# A minibinder for SecB 2, mutation by mutation

The starting design is an 83-residue minibinder that lays its second helix, a loop and its third strand against protein-export protein SecB 2 from Francisella tularensis subsp. holarctica.

Starting design: NNNMKAADGSPLRVRVVIDDLASGRRYVLEAEVPRLDAAKRELDKLGARSPGLDPRLVSLAKVMVEAAVEKGLNEVEVSQIRQ

Target: MQNNEIQPSFLIQKVYTKDVSFETINSPACFKEQWNPSSDFNIDINTTKINDENFELDLTITVTTKNNETNAYIAEVTQSGIFTITSMSEEQIDSVLNTYCANTLFPYAKRIIDSSIIKGGFLPLNLAPINFDAIYLQKKSSPKREH

In silico complex, binder last:
């Protein structure tokens, strides 16, 4: 135990909402129509190294809902967290941020999205659980993107 | 590497502390085990006997124990603090 290195540790320093946007597209006309929704979801995870021990994770969820073929609303939330992670490799830190940390932020983002949708006069979506482990594995198996 | 053990062949001594500050619960595992895979099994046992402990925290603790063993360290701390 006497190697003078800092023991591995993990701490959630702060959880906060970085950005929220909500727009209705065809209101009030949309309210006169029969509600037959379909929704498209996009999830983006961005990590930032603040310093040697501190990292920010931005979880952005975008929901676009159509009523039949007409756009009804778009909701977007960036939910962020600041995490202190010490004495772990870059690969281990990346895994923890993209899986555990993302899972920690998701309930906050879901609540804000559902609340925004309700305030717009629509039924909430109740977003299904997301498998962040699967998203991360897919990300690692496809490291290149054409640009 | 699940087969990791101490460089000198002695047992791994691991101490894992998980502070769930939202619930006010603290979970502690102290174990002397021959290899990393045994340490991970002890964490699974902690999870099984701790109904309030989030299984994802057990998985995080396993990654952190692996990091500790890789560096020749034996203590791991996990905390959840909200501002």
């Amino acid at each position: 135990m006497q190697n003078n290195e800092i023991q591995p540790s993990f701490l959630i320093q702060k959880v906060y909402t970085k950005d929220v946007s909500f727009e209705t597209i065809n209101s009030p006309a949309c309210f006169k129509e029969q509600w037959n929704p379909s929704s498209d979801f996009n999830i983006d995870i961005n990590t930032t190294k603040i310093n040697d021990e501190n990292f920010e994770l931005d979880l952005t969820i975008t929901v676009t809902t159509k009523n039949n073929e007409t756009n009804a609303y778009i909701a977007e939330v960036t939910q962020s967290g600041i995490f202190t992670i010490t004495s772990m490799s870059e690969e281990q830190i990346d895994s923890v941020l993209n899986t555990y940390c993302a899972n920690t932020l998701f309930p906050y983002a879901k609540r804000i999205i559902d609340s925004s949708i309700i305030k717009g006069g629509f039924l909430p979506l109740n977003l299904a659980p997301i498998n962040f482990d699967a998203i991360y594995l897919q990300k690692k198996s496809s490291p290149k993107r054409e640009h | 590497n699940n087969n990791m053990k101490a460089a000198d062949g002695s047992p791994l001594r691991v101490r894992v502390v998980i502070d769930d500050l939202a619930s006010g619960r603290r979970y502690v595992l102290e174990a002397e085990v021959p290899r990393l895979d045994a340490a991970k099994r002890e964490l699974d046992k902690l999870g099984a006997r701790s109904p309030g402990l989030d299984p994802r925290l057990v998985s995080l603790a396993k990654v952190m124990v692996e990091a500790a063993v890789e560096k020749g360290l034996n203590e791991v701390e996990v905390s959840q603090i909200r501002q």

On the helix, binder L60 and M64 cover a hydrophobic patch that includes target F10, M88, V96 and Y100. The loop meets the target's N-terminal tail, and the strand pairs with the backbone of target P8, F10 and I12. All structures and binding changes here come from computation, without experimental confirmation.

Each trial mutates the incumbent, the best binder so far, and is judged against it.

## Trial 1: S79T

Binder S79, on the strand, makes backbone hydrogen bonds with target F10 and I12. Does threonine, a common strand residue, make a difference?

Prediction: Computed binding is essentially unchanged, so the starting design stays. T79 keeps only the F10 bond, although backbone pairing does not directly involve the side chain.

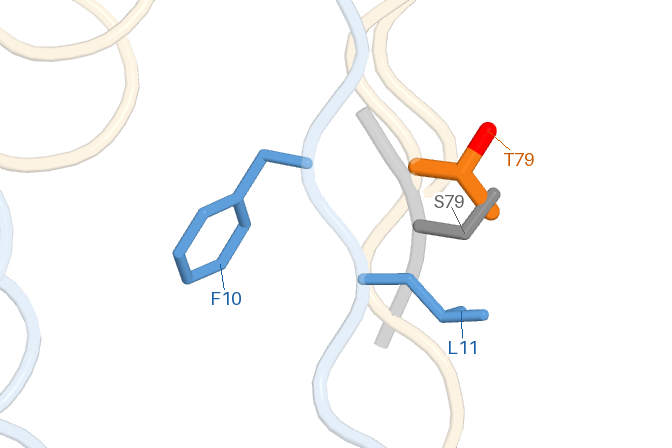
S79T beside target F10 and L11, with the old side chain gray, the new one orange and target residues blue. Here and below, any dashes link polar atoms that lie close in one sampled model; the description keeps to bonds found in a majority of the models.

## Trial 2: L73F and N74S

In the binder's loop, L73 touches target N3 and Q7, and N74's backbone bonds to Q7. What follows from enlarging one and shrinking the other?

Prediction: The pair is computed to be unfavorable. F73 meets target N4, I6 and Q7, while S74 has no lasting partner. Two binder helix contacts also disappear, suggesting a disturbance beyond the loop.

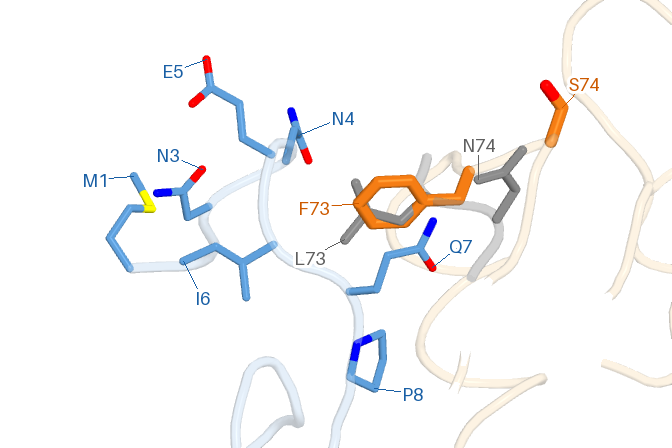
L73F and N74S with target M1 and N3 through P8.

## Trial 3: L57T and A68G

On the binder's helix, L57 rests against target Y100 and A68 against target P8. How do two smaller residues fare?

Prediction: Predicted binding is improved, and both mutations enter the incumbent. T57 hydrogen-bonds to Y100, while G68 hardly reaches P8. A hydroxyl may suit the tyrosine's polar tip, though neither mutation is tested alone.

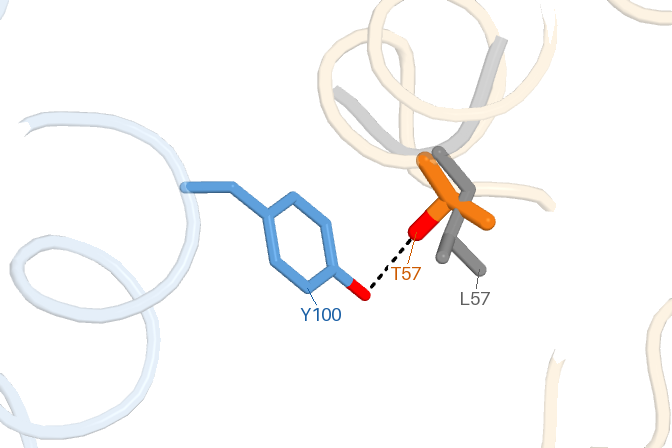
L57T beside target Y100.

## Trial 4: T57M and E75K

Binder T57 bonds to target Y100, and the backbone of loop residue E75 to target Q7. What do methionine and a charge reversal bring?

Prediction: Modelled binding is greatly reduced. M57 lies against Y100 without the hydrogen bond, and K75's backbone bonds to target N3 and Q7. This fits a preference for a hydroxyl at 57, but the lysine could also be responsible.

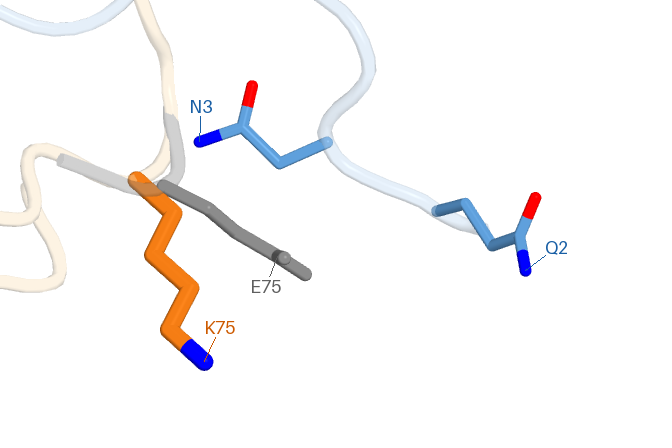
E75K near target Q2 and N3.

## Trial 5: E66R

Binder E66, on the helix, only grazes target Q92. Does switching to arginine matter?

Prediction: The switch is computed to be unfavorable. R66 is equally peripheral, and binder A67 loses contact with target M88. The glutamate may help support the helix.

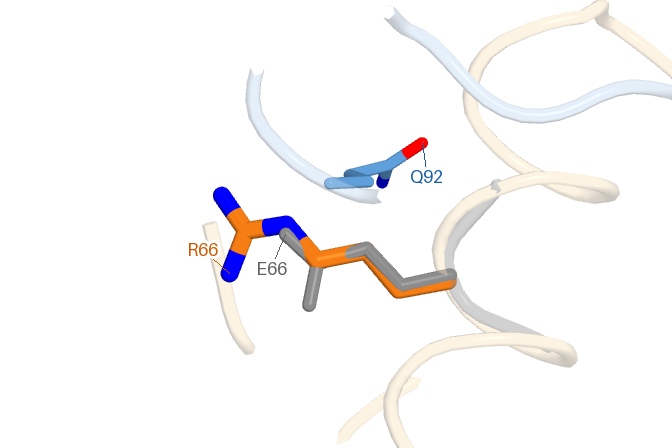
E66R beside target Q92.

## Trial 6: E77N

Binder E77, on the strand, touches target Q7 and bonds to it through the backbone. What happens with shorter, neutral asparagine?

Prediction: Predicted binding is about the same, and E77 stays. N77 preserves both contacts, which apparently need no charge.

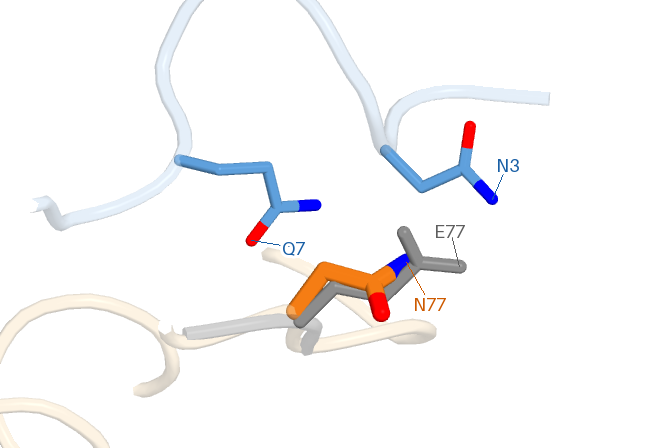
E77N with target N3 and Q7.

## Trial 7: R82I

At the strand's end, binder R82 hydrogen-bonds to target Y100. How does nonpolar isoleucine compare?

Prediction: The mutation is computed to be roughly neutral and is set aside. I82 scarcely meets Y100, suggesting that the arginine's bond contributes little overall.

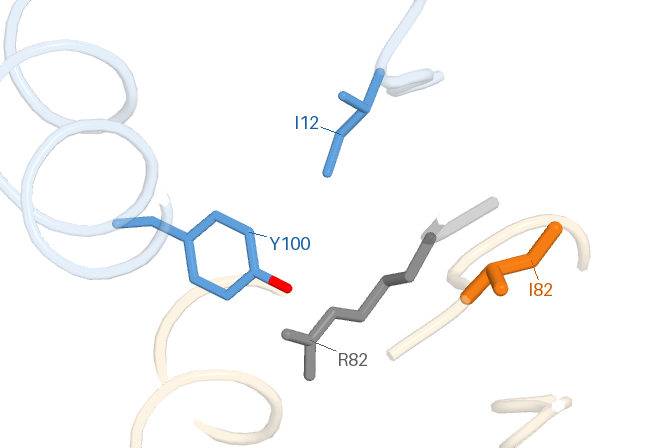
R82I near target I12 and Y100.

## Trial 8: K71Y and G72T

Binder K71 ends the helix, touching target S87 and forming a salt bridge with target E5. Binder G72 brushes target N3. What do tyrosine and threonine do here?

Prediction: They reduce predicted binding. Both touch target I6, and Y71 also meets target S87 and M88, but the salt bridge and two backbone bonds to target Q7 vanish. Losing either the charge or glycine's flexibility may outweigh the added packing.

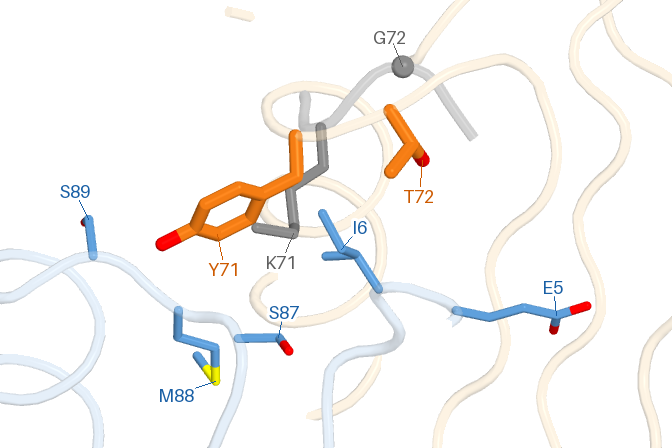
K71Y and G72T among target E5, I6, S87, M88 and S89.

## Trial 9: E66I

Binder E66 makes only glancing contact with target Q92. Would a hydrophobic residue suit this helix position?

Prediction: Computed binding is reduced. I66 hardly engages Q92, and binder R56 loses its contact with target Y100. With both replacements unfavorable, glutamate may act indirectly, although its target contacts do not explain how.

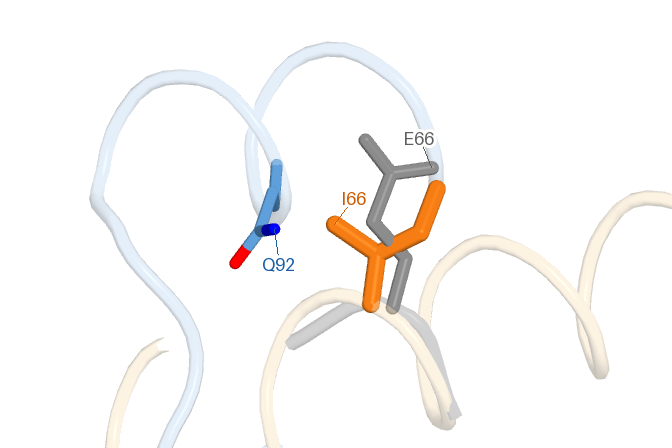
E66I beside target Q92.

## Trial 10: R82Y

Binder R82 still bonds to target Y100. What if an aromatic ring takes its place?

Prediction: Modelled binding is effectively unchanged, and the incumbent stands. Y82 settles against target L11, perhaps trading one modest contact for another.

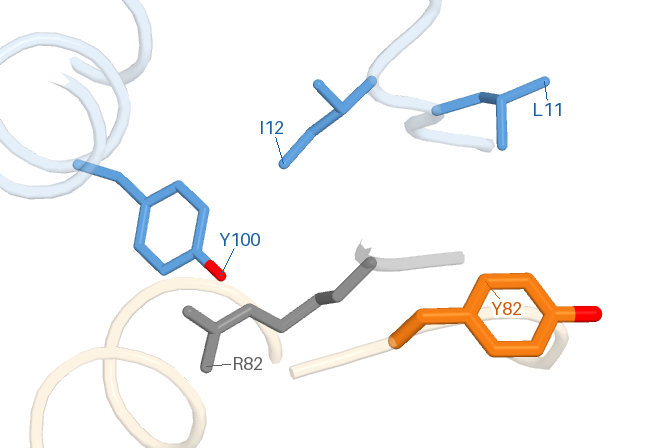
R82Y with target L11, I12 and Y100.

## Trial 11: E77L and S79F

Binder E77 contacts target Q7, while S79 pairs with the backbone of target F10. How does the strand respond to two hydrophobic replacements?

Prediction: The combination is computed to be unfavorable. L77 retains the Q7 contacts, but F79 gives up its pairing and touches target N4. The bulky ring may displace the strand, though its effect is not isolated.

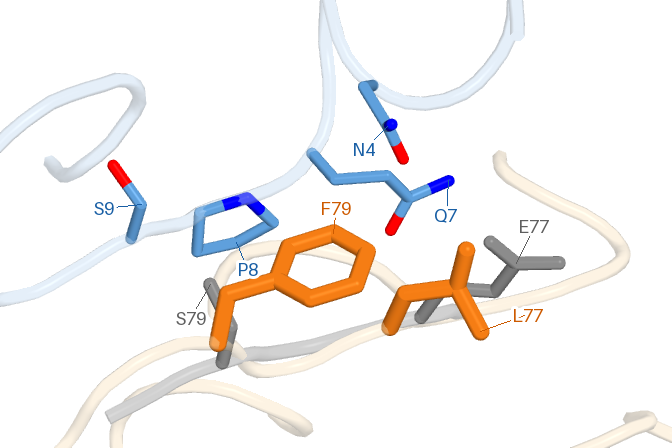
E77L and S79F along target N4, Q7, P8 and S9.

## Trial 12: V76I and Q80I

On the binder's strand, V76 just reaches target Q7, and Q80 skims target F10 and Y100. What comes of isoleucine at both?

Prediction: Predicted binding is greatly improved, making this the incumbent. I76 remains marginal, I80 sits against F10, and binder S79 gains a backbone bond with target P8. Isoleucine favors strands and may cover the aromatic ring better than glutamine, but the gain belongs to the pair.

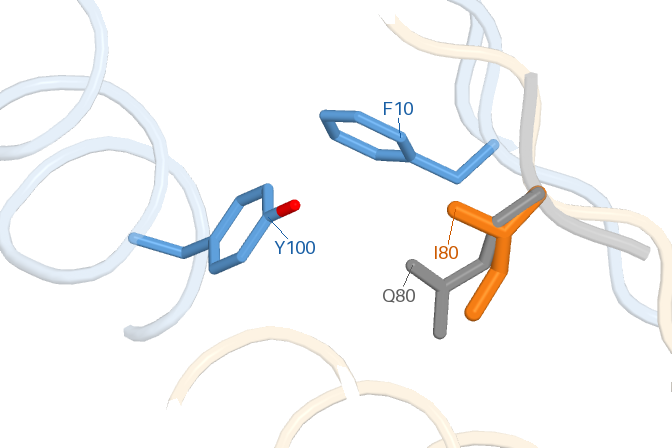
Q80I beside target F10 and Y100.

## Trial 13: S79T and R82I

Binder S79 now pairs with target P8 and F10, while binder R82 touches target I12 and bonds to target Y100. How do two previously neutral mutations behave together here?

Prediction: They are computed to be slightly favorable, and both are kept. T79 preserves the pairing, and I82 contacts target F10, I12 and Y100. The altered strand may now position it for hydrophobic packing.

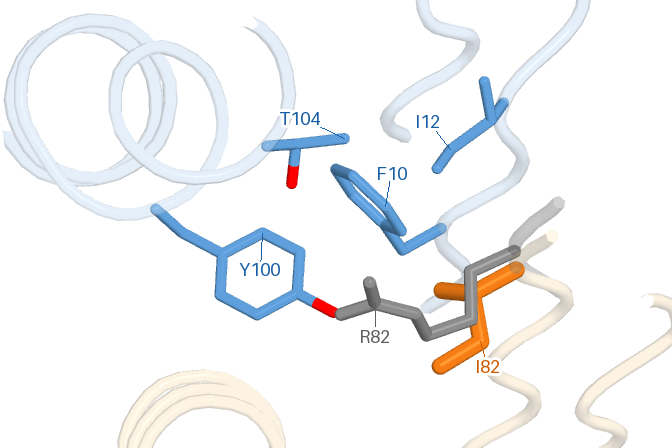
R82I among target F10, I12, Y100 and T104.

## Trial 14: N74L and I80L

Binder N74 brushes target Q2 from the loop, and binder I80 leans on target F10. Does leucine at both change anything?

Prediction: Computed binding is nearly unchanged, so neither is adopted. L74 finds no consistent partner and L80 only grazes F10. Close packing at 80 may be dispensable, or the mutations may offset each other.

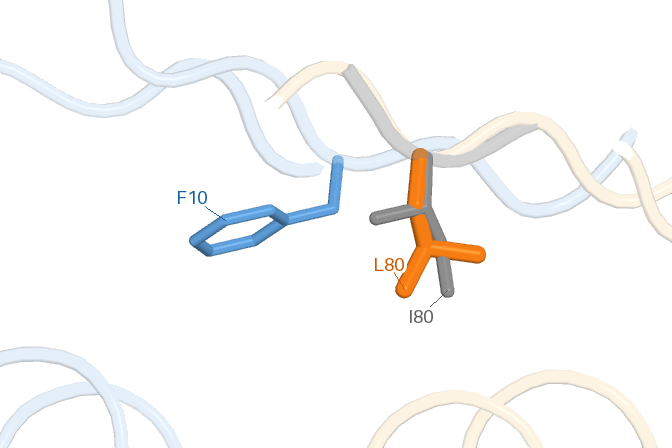
I80L beside target F10.

## Trial 15: L60N and A67H

On the helix, binder L60 covers target F10, V96 and Y100, and binder A67 meets target M88. What do more polar residues do?

Prediction: Predicted binding is sharply reduced. No reliable bound arrangement emerges, so new contacts cannot be described. Asparagine may suit the hydrophobic patch poorly, histidine may crowd M88, or both.

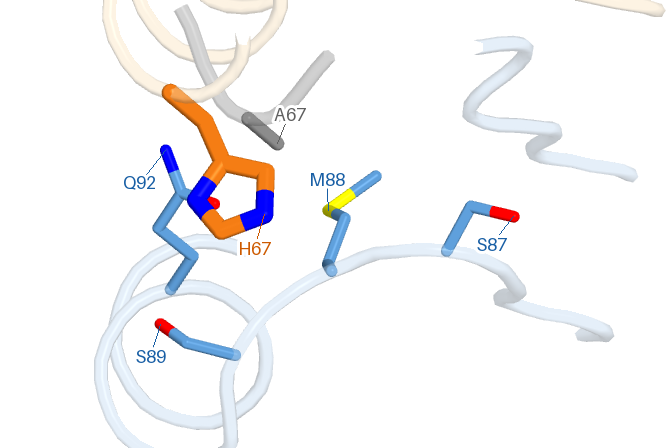
A67H near target S87, M88, S89 and Q92.

## Trial 16: R56F and E75N

Binder R56, on the helix, lies against target Y100 and N103. Binder E75 touches target Q2 and bonds through its backbone to target Q7. What follows from removing both charges?

Prediction: Modelled binding holds about level, and the incumbent remains. F56 keeps the same partners and N75 keeps the backbone bond, suggesting that neither charge is essential.

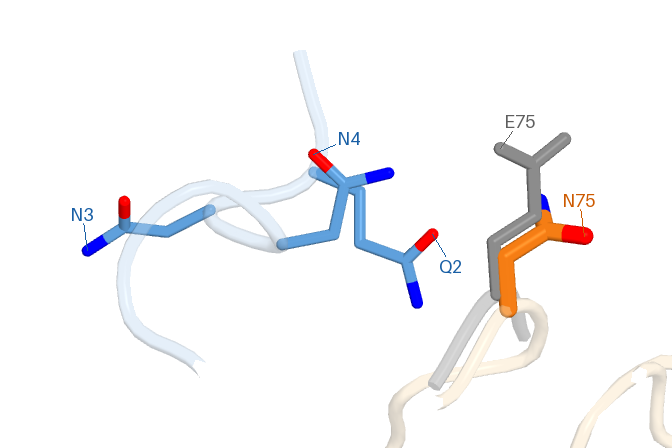
E75N near target Q2, N3 and N4.

## Trial 17: E75P

Binder E75 still contacts target Q2 and Q7. How does the loop take to proline?

Prediction: Predicted binding is slightly improved, and proline joins the incumbent. P75 retains the backbone bond to Q7, which binder L73 now also touches. Proline's ring may restrain the loop in a suitable shape.

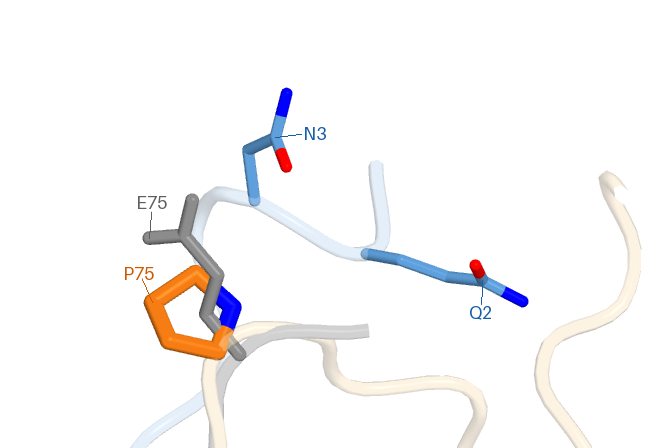
E75P near target Q2 and N3.

## What the target wants from a binder

The best design carries L57T, A68G, E75P, V76I, S79T, Q80I and R82I, and its predicted binding is greatly improved over the start.

Final design: NNNMKAADGSPLRVRVVIDDLASGRRYVLEAEVPRLDAAKRELDKLGARSPGLDPRTVSLAKVMVEAGVEKGLNPIEVTIIIQ

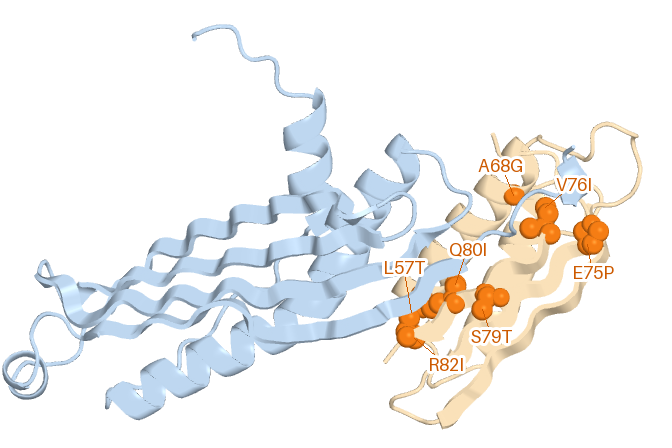
The final complex, with the target pale blue, the binder pale orange and side chains that differ from the start as orange spheres.

The predictions favor a helix with nonpolar L60, V63, M64 and small A67 over the patch around target F10, M88 and V96. At its edges, binder T57 offers a hydroxyl to target Y100, binder E70 bonds to target Q92, and binder K71 pairs with target E5.

Along the binder's strand, they favor backbone pairing with target P8, F10 and I12, a small residue at 79, and isoleucines at 76 and 80, with another at 82 once those are present. Proline at loop position 75 adds a little.

The predictions argue against replacing binder E66 with arginine or isoleucine. With less certainty, because these mutations come in pairs, they also discourage polar residues at 60 and 67, aromatic bulk at 71, 73 or 79, and methionine at 57 together with lysine at 75.